# A nanobody against a Bacteroidota acylphosphatase

The starting design was a nanobody seated against a helix and an edge strand of its target, an acylphosphatase from Bacteroidota. Structures and effects on binding all came from computation, with nothing measured by experiment.

Target: MIAYKIIVKGKVQGVFYRANTLQKAKSLKLNGTVCNLKNGDVLIIAEGLKKDLDELILWCKTGPRLAVVENVIVEDIKPQGFADFKITH

Starting nanobody: QVQLQESGGGLVQPGGSLRLSCAASGRTSYIRDASWFRQAPGKEREFVATAYEDDGGTFYADSVQGRFTVSRDNAKNTVYLQMNSLKPEDTAVYYCAILARISGNIYSLYWGQGTQVTVSS

Modelled complex:
């Protein structure tokens, strides 16, 4: 069990990024959260198996169709014990 | 900036072998993890293998376990995928992806353009 803090930069808000992240994370059986930041970034906290987290960050570069992703920044963090994956505000 | 260049793809008969390389160039000070992914026509991209940092372990998708070997040469900033006992279902564009350090425990994700592997029956 490991965890990532993921910052997605670009034109990533207002394009269904959070909803699509939720769908992808659930398909990978990852737990955590996704939210919009005031600076225009999307913040994802995700925990699970390394292989599934690596698949998530690769997906983050593409994102949903309307997103224009400029960078994906990944930080190692301690797992927090999330029970599900949720959109937060 | 980091740029990745994959090579070693091509056409091979079932049962054959290929060795893919992924060379990282640019301002790379440290490559944490290096992974291979593949995407066949009409299918979603799937995980193949990861070589973890230093002398850390490796991890493989079930579909390639025992046939593929991932390795890395940190002195050359190069990641390899040795593919043996190739099957038609291994036909795909193969991509490498790396996490490269920006600062402390913070990394940026980079990936290459892909190299085509075709296994014809």
């Amino acid at each position: 069990m490991i965890a990532y803090k993921i910052i997605v930069k670009g034109k990533v808000q207002g394009v269904f990024y959070r909803a699509n992240t939720l769908q992808k994370a659930k398909s990978l059986k990852l737990n955590g959260t996704v939210c919009n930041l005031k600076n225009g970034d999307v913040l994802i906290i995700a925990e699970g198996l390394k292989k599934d987290l690596d698949e998530l960050i690769l997906w983050c570069k593409t994102g949903p169709r309307l997103a224009v992703v400029e960078n994906v920044i990944v930080e190692d963090i301690k797992p927090q014990g999330f029970a599900d994956f949720k959109i937060t505000h | 900036q980091v740029q990745l260049q994959e090579s070693g793809g091509g056409l091979v008969q079932p049962g054959g072998s290929l060795r893919l390389s992924c060379a990282a160039s640019g301002r790379t000070s440290y490559i944490r993890d290096a992974s291979w992914f593949r995407q066949a026509p009409g299918k979603e991209r799937e995980f193949v293998a990861t070589a973890y940092e230093d002398d850390g372990g490796t991890f493989y998708a079930d579909s390639v376990q025992g046939r593929f070997t991932v390795s890395r040469d940190n002195a050359k900033n190069t990641v390899y995928l040795q593919m043996n006992s190739l099957k038609p279902e291994d036909t795909a564009v193969y991509y490498c992806a790396i996490l490269a350090r920006i600062s402390g425990n913070i990394y940026s994700l980079y990936w290459g353009q892909g190299t085509q592997v075709t296994v014809s029956s």

Numbering ran sequentially along each chain rather than by an antibody scheme. The nanobody's CDR3 lay beside the target strand, with Asn105, Tyr107 and Leu109 pairing backbone to backbone with target Asp76, Val74 and Val72. In CDR1, Arg32 and Asp33 formed salt bridges with target Asp76 and Lys50, while framework Phe37 and Trp111 rested on the helix. This design was the first reference, the best so far, against which a mutant was judged.

## Val35 and Gly102

With valine in place of Ser35 and glycine in place of Ile102, predicted affinity fell sharply. No reliable pose emerged. In the binder's CDR1, Ser35 had only grazed target Asp54, while Ile102 in CDR3 had packed against target Ile73. Glycine removed that hydrophobic side chain, though either replacement could have been responsible.

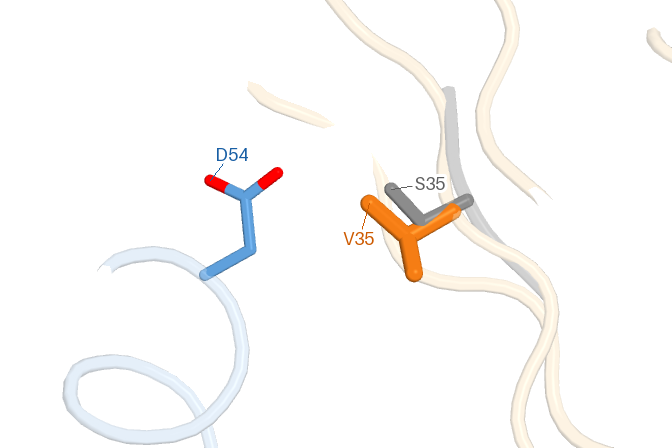
Valine in place of Ser35, overlaid on the earlier pose near target Asp54, with the old side chain gray, the new orange and the target blue. These views use one predicted model apiece and draw its polar contacts as dashes; some don't hold up in repeat predictions, and the text doesn't count them.

## Gly29 and Gly105

Glycine in place of both Ser29 and Asn105 gave much higher predicted affinity, and this mutant became the reference. Binder position 29 in CDR1 made no lasting contact either way. In CDR3, Gly105 kept the backbone pairing with target Asp76 but lacked asparagine's additional hydrogen bond.

The pose also shifted. Binder Asp33 moved its salt bridge from target Lys50 to Lys61, which also gained contacts with binder Ser35 and Phe37. Glycine's flexibility may have allowed this reseating, though neither replacement was tested alone.

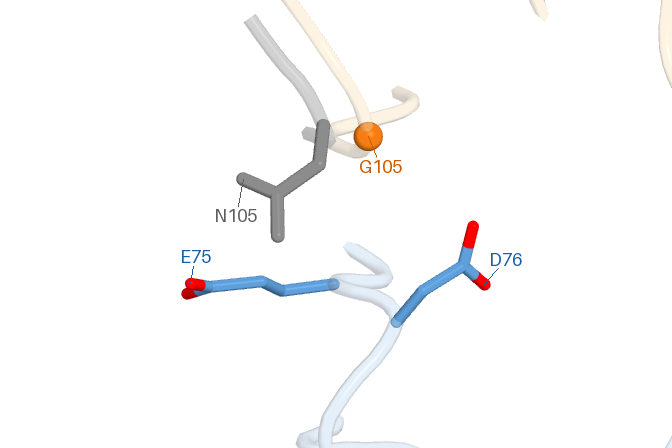
Glycine in place of Asn105, beside target Glu75 and Asp76.

## Glu33 and Tyr99

Predicted binding was greatly reduced by glutamate in place of Asp33 and tyrosine in place of Leu99. The complex could not be modelled with confidence. Binder Asp33 had paired with target Lys61, and Leu99 in CDR3 had packed on target Val74. Glutamate preserved the charge, so its extra length or the tyrosine's bulk may have spoiled the fit.

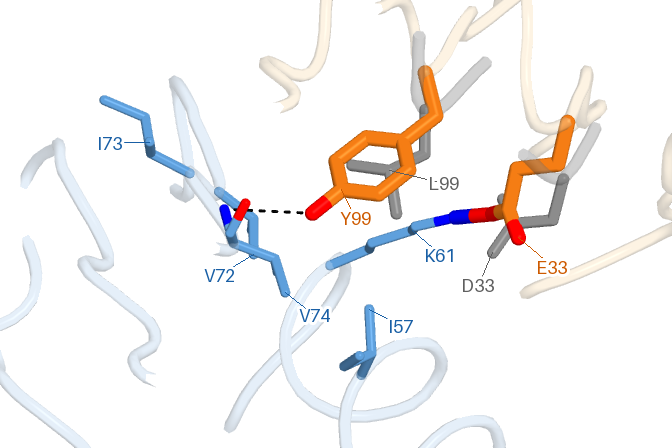
Glutamate in place of Asp33 and tyrosine in place of Leu99, near target Lys61 and Val74.

## Gly33 and Phe107

The next mutant, with glycine in place of Asp33 and phenylalanine in place of Tyr107, ranked far lower. It had no dependable pose. Glycine removed the binder's charged partner for target Lys61. Phenylalanine could in principle still bond to target Val74 through its backbone, making the missing charge a plausible but unproven cause.

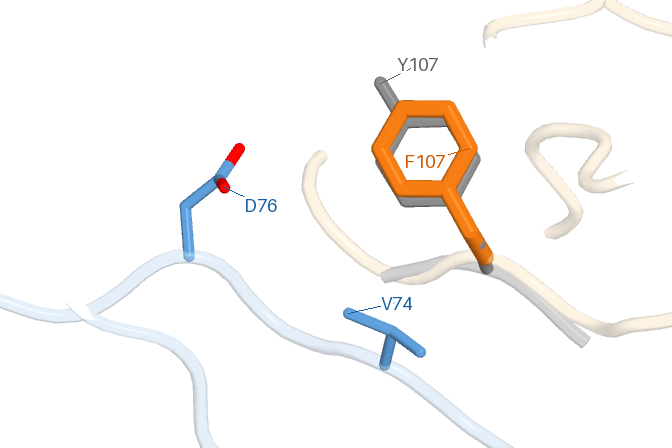
Phenylalanine in place of Tyr107, near target Val74 and Asp76.

## Pro106 and Leu108

For proline in place of Ile106 and leucine in place of Ser108, the predicted effect was negative. Both new CDR3 residues packed on target Ile73, whereas isoleucine had rested on target Glu75 and serine had hydrogen-bonded to target Asn71. Binder Arg101 took over the salt bridge to target Asp76 from Arg32. The new packing apparently did not repay the losses.

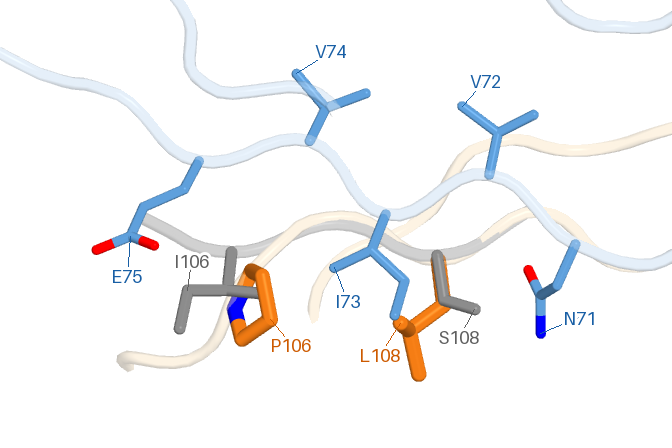
Proline in place of Ile106 and leucine in place of Ser108, along target Asn71 to Glu75.

## Ser32 and Trp108

Serine in place of Arg32, with tryptophan in place of Ser108, lowered predicted affinity severely. The binding arrangement became uncertain. Binder Arg32 had reached target Tyr4 and Asp76, which a short, neutral serine would struggle to do. Tryptophan meanwhile put a large ring where a small polar residue had bonded to target Asn71.

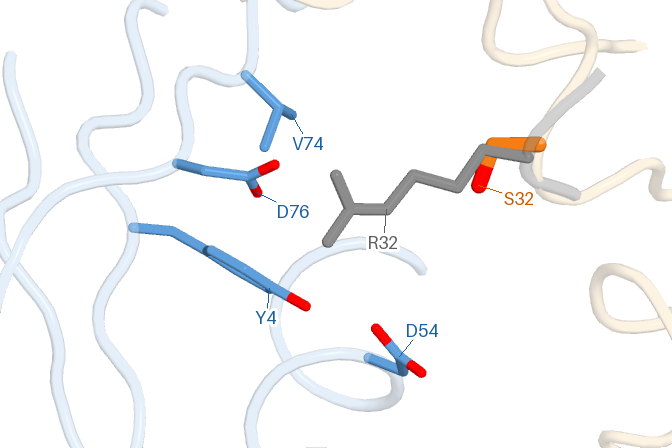
Serine in place of Arg32, overlaid on the earlier pose near target Tyr4 and Asp76.

## Val107 and Val109

Predicted affinity dropped steeply with valine in place of both Tyr107 and Leu109. No trustworthy pose was found. These binder residues had paired with target Val74 and Val72, and the leucine had also packed against target Lys61 and Val72. Valine generally suits strands, but may have been too short to fill the space here.

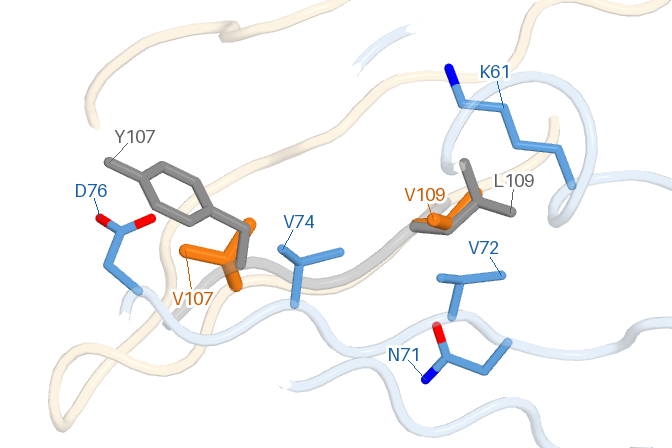
Valine in place of Tyr107 and Leu109, overlaid on the earlier pose near target Lys61, Val72 and Val74.

## Arg33 and Asn109

Arginine in place of Asp33 and asparagine in place of Leu109 had a strongly negative predicted effect. The binder's placement was unresolved. Arginine reversed the charge that had complemented target Lys61, and asparagine brought a polar amide to a hydrophobic contact with target Val72. Either could have been costly.

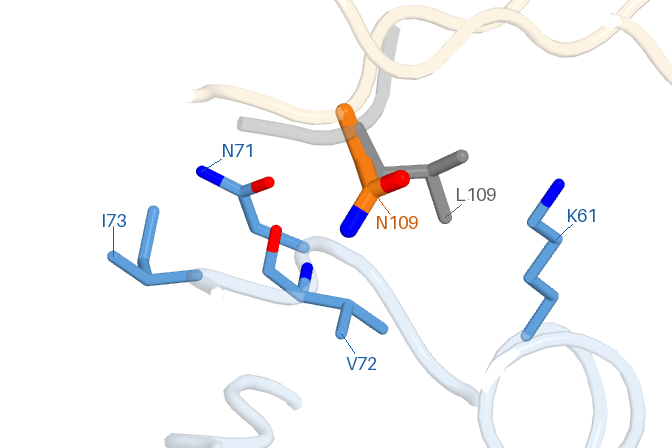
Asparagine in place of Leu109, overlaid on the earlier pose near target Lys61, Asn71 and Val72.

## Phe99 and Glu109

With phenylalanine in place of Leu99 and glutamate in place of Leu109, the design ranked much lower. No convincing pose remained. The binder's leucines had covered target Val74 and Val72. Glutamate might have attracted target Lys61, but burying its charge beside valine, or accommodating the rigid ring, could have outweighed that.

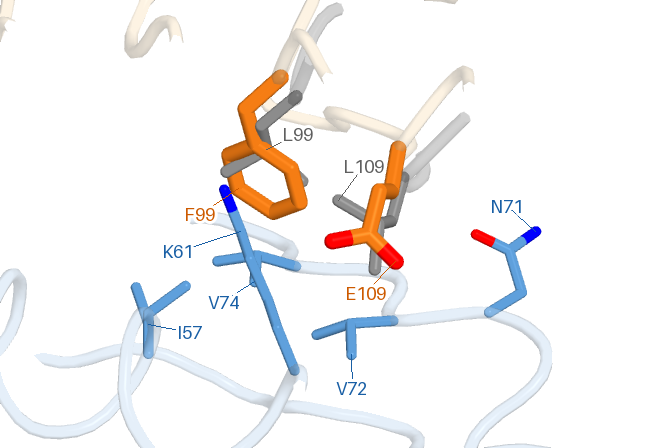
Phenylalanine in place of Leu99 and glutamate in place of Leu109, near target Lys61, Val72 and Val74.

## Tyr32 and Ser105

Predicted binding was heavily reduced with tyrosine in place of Arg32 and serine in place of Gly105. The model settled on no firm pose. Tyrosine could not reproduce the binder's salt bridge to target Asp76, and serine may have restricted the backbone that paired with that same residue.

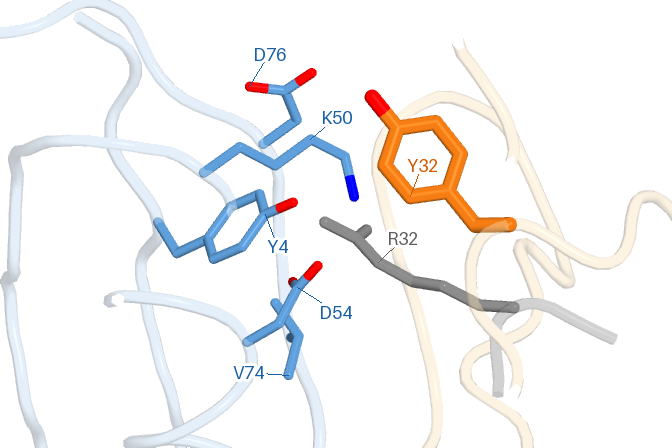
Tyrosine in place of Arg32, near target Tyr4, Asp54 and Asp76.

## Met99 and Arg104

With methionine in place of Leu99 and arginine in place of Gly104, predicted affinity rose, and both were carried into a new reference. Binder Met99 kept the packing on target Val74 and also reached target Lys61, perhaps because its unbranched chain could bend between strand and helix. Position 104 in CDR3 had no persistent contact before or after, leaving its contribution unknown. The gain came even as binder Arg32 let go of target Tyr4 and Asp76.

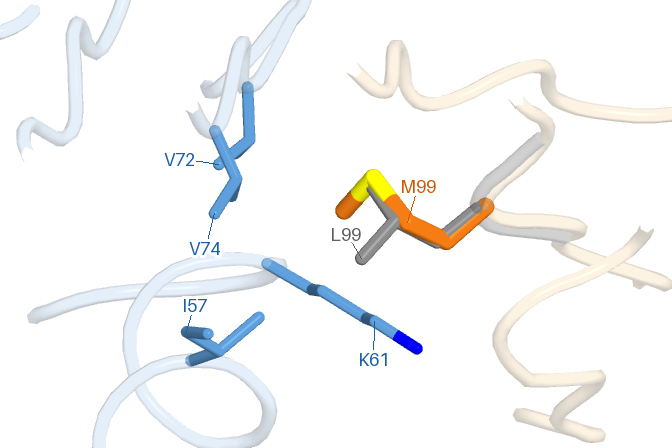
Methionine in place of Leu99, among target Ile57, Lys61, Val72 and Val74.

## Tyr35 and Leu59

Tyrosine in place of Ser35 and leucine in place of Phe59 gave lower predicted affinity. Binder Tyr35 contacted target Asp54 and Leu58 instead of Lys61, and position 59 in CDR2 moved from target Leu58 to Lys51. As the pose shifted, binder Asp33 returned to target Lys50, unfavorably close to target Asp54, and Phe37 also left target Lys61. Undoing the arrangement around Lys61 was a likely cost.

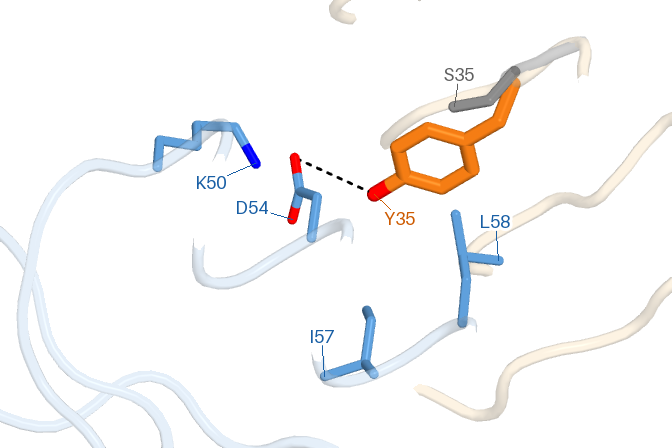
Tyrosine in place of Ser35, with the old binder overlaid on the new pose, near target Asp54 and Leu58.

## Tyr53 and Ser57

Predicted binding was improved by tyrosine in place of Glu53 and serine in place of Gly57, making this mutant the reference. Neither CDR2 position held a steady target contact before or after. Instead, the binder's own Asp54 gained a salt bridge to target Lys50, while binder Phe59 left target Leu58. Any benefit was probably indirect, perhaps through the loop's shape or charge.

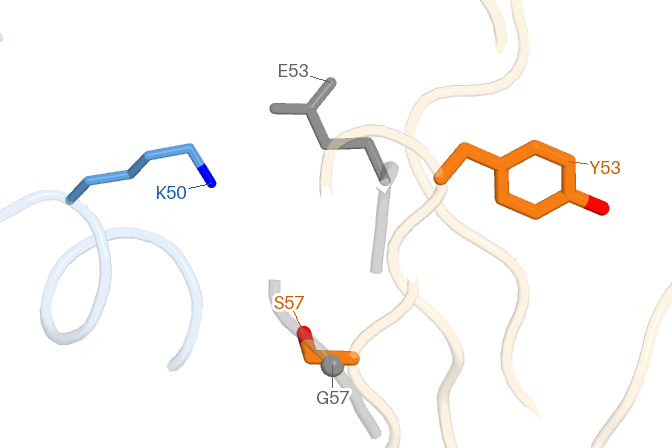
Tyrosine in place of Glu53 and serine in place of Gly57, shown with target Lys50.

## Val106 and Pro109

Valine in place of Ile106 and proline in place of Leu109 made predicted affinity much lower. Binder Val106 still packed on target Glu75. Pro109 touched target Asn71 and Val72 but lost the hydrogen bonds to both, along with the packing on target Lys61. Proline has no backbone NH to donate, so broken strand pairing was the likelier explanation.

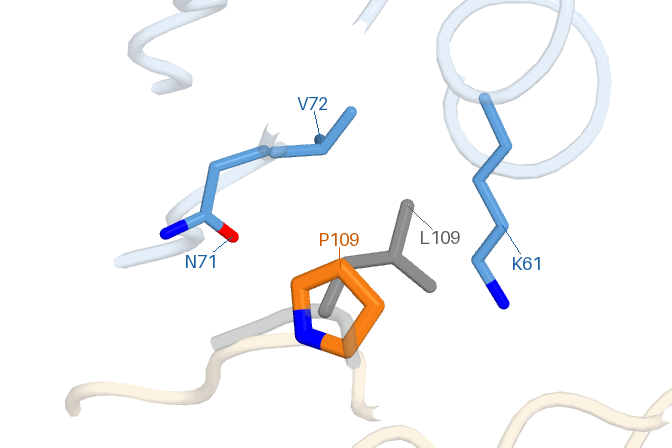
Proline in place of Leu109, near target Lys61, Asn71 and Val72.

## Met33 and Ser99

The predicted effect of methionine in place of Asp33 and serine in place of Met99 was strongly negative. Binder Met33 lay against target Asp54, with no salt bridge to target Lys61, and Ser35 lost its bond to that lysine too. Ser99 no longer reached target Val72 or Val74. New contacts from binder Tyr52 apparently could not offset losing both charge pairing and hydrophobic packing.

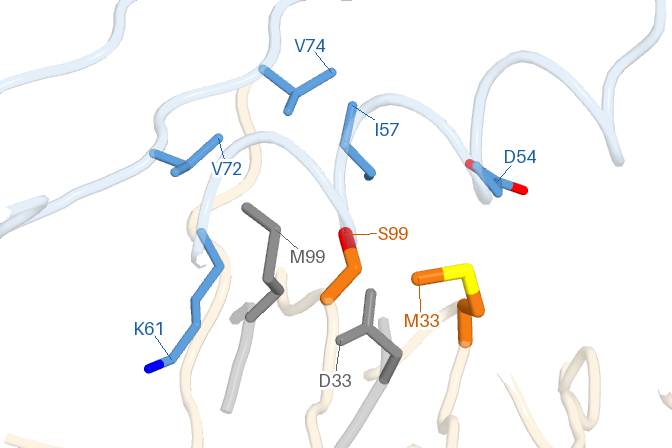
Methionine in place of Asp33 and serine in place of Met99, near target Asp54, Lys61, Val72 and Val74.

## Phe52 and Phe107

Predicted affinity fell with phenylalanine in place of both Tyr52 and Tyr107. Despite losing their hydroxyls, binder position 52 in CDR2 still packed on target Asp54, and 107 still paired with target Val74. Binder Trp111 lost its hydrogen bond to the backbone of target Val69, but the contacts at the replaced positions did not explain the decline.

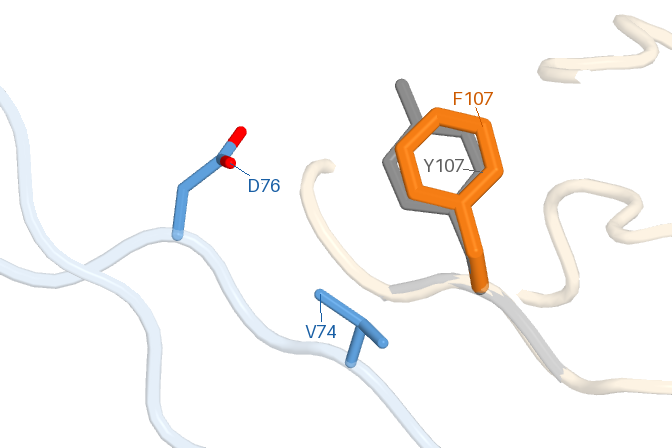
Phenylalanine in place of Tyr107, beside target Val74 and Asp76.

## Lys32 and Ile109

A mutant with lysine in place of Arg32 and isoleucine in place of Leu109 ranked lower. Binder Lys32 preserved arginine's salt bridge to target Asp54 but sat near the like-charged target Lys50. Ile109 kept the pairing with target Val72 yet lost the hydrogen bond to target Asn71. Bonds from binder Ser35 and Trp111 also disappeared, suggesting that even conservative replacements could disturb the fit.

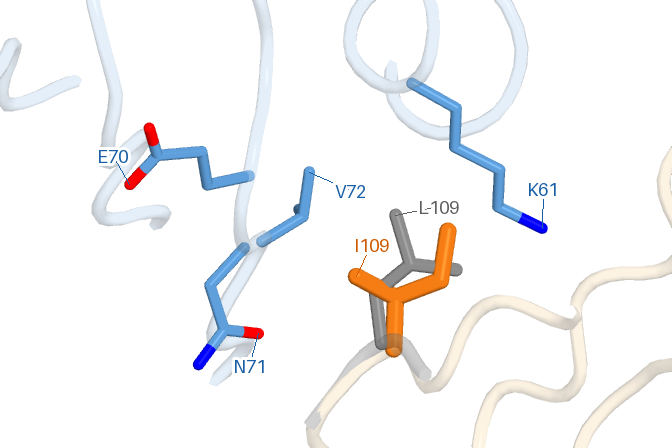
Isoleucine in place of Leu109, near target Lys61, Asn71 and Val72.

## Asn32 and Ile50

With asparagine in place of Arg32 and isoleucine in place of Thr50, predicted binding was essentially unchanged, and the reference stayed. Binder Asn32 gave up the salt bridge to target Asp54, while Ile50 in CDR2 packed on target Leu58, which threonine had only brushed. The effects may have cancelled, or both may have been small.

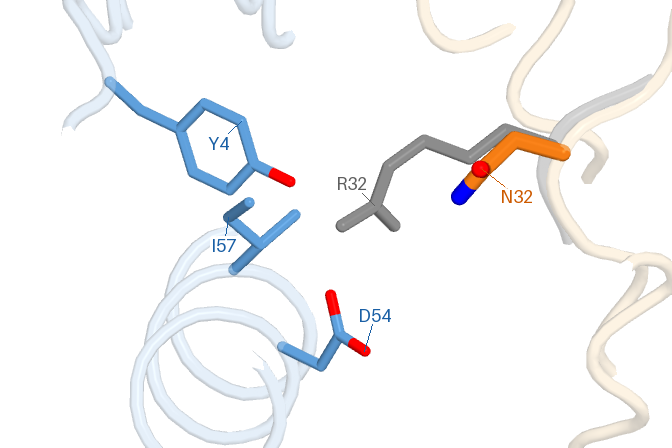
Asparagine in place of Arg32, near target Tyr4, Asp54 and Ile57.

## His52 and Tyr105

Histidine in place of Tyr52 and tyrosine in place of Gly105 reduced predicted binding. Binder His52 still packed on target Asp54, and Tyr105 added packing on target Asp76 while retaining the backbone bond. The contacts offered no clear explanation, although losing glycine's flexibility may have mattered.

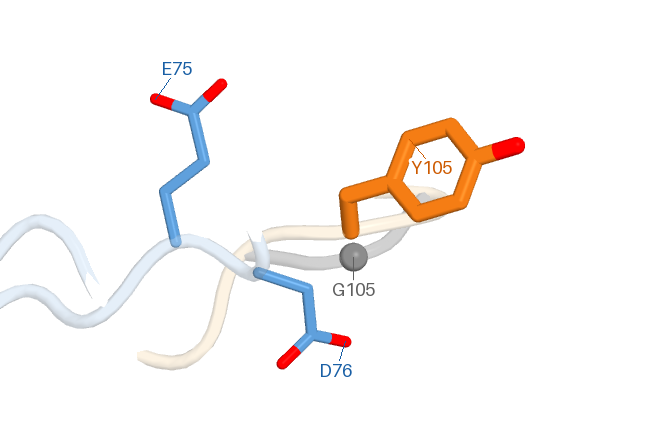
Tyrosine in place of Gly105, beside target Glu75 and Asp76.

## The resulting design

The best design was the reference carrying Gly29, Tyr53, Ser57, Met99, Arg104 and Gly105. It ranked far higher than the start, and its interface was predicted with confidence.

Final nanobody: QVQLQESGGGLVQPGGSLRLSCAASGRTGYIRDASWFRQAPGKEREFVATAYYDDGSTFYADSVQGRFTVSRDNAKNTVYLQMNSLKPEDTAVYYCAIMARISRGIYSLYWGQGTQVTVSS

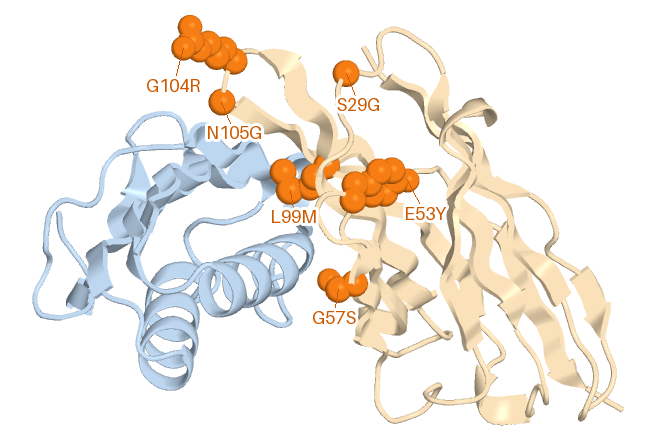
The whole final complex, with the target pale blue, the binder pale orange and side chains differing from the start as orange spheres.

## What the target wanted

Because replacements came in pairs, preferences at single positions remained inferences. The predictions favored a CDR3 that extended the target's sheet, with binder positions 105, 107 and 109 bonded to target Asp76, Val74 and Val72. They favored glycine at 105, tyrosine at 107, a small polar serine at 108 facing target Asn71, and hydrophobic, non-aromatic side chains over the target valines: methionine at 99 and leucine at 109.

On the helix, they favored surrounding target Lys61 with binder Asp33 for charge, Ser35 for hydrogen bonding, and Phe37 and Trp111 for packing. Binder Tyr52 rested on target Asp54, and binder Asp54 complemented target Lys50. Binder Arg32 also paired with target Asp54, though it appeared dispensable when Ile50 was present.

The predictions argued against replacing binder Asp33, placing rings or serine at 99, enlarging 35 or 108, and putting proline or polar residues at 109. New contacts were a poor guide when they came at the expense of the strand pairing or the cluster around target Lys61.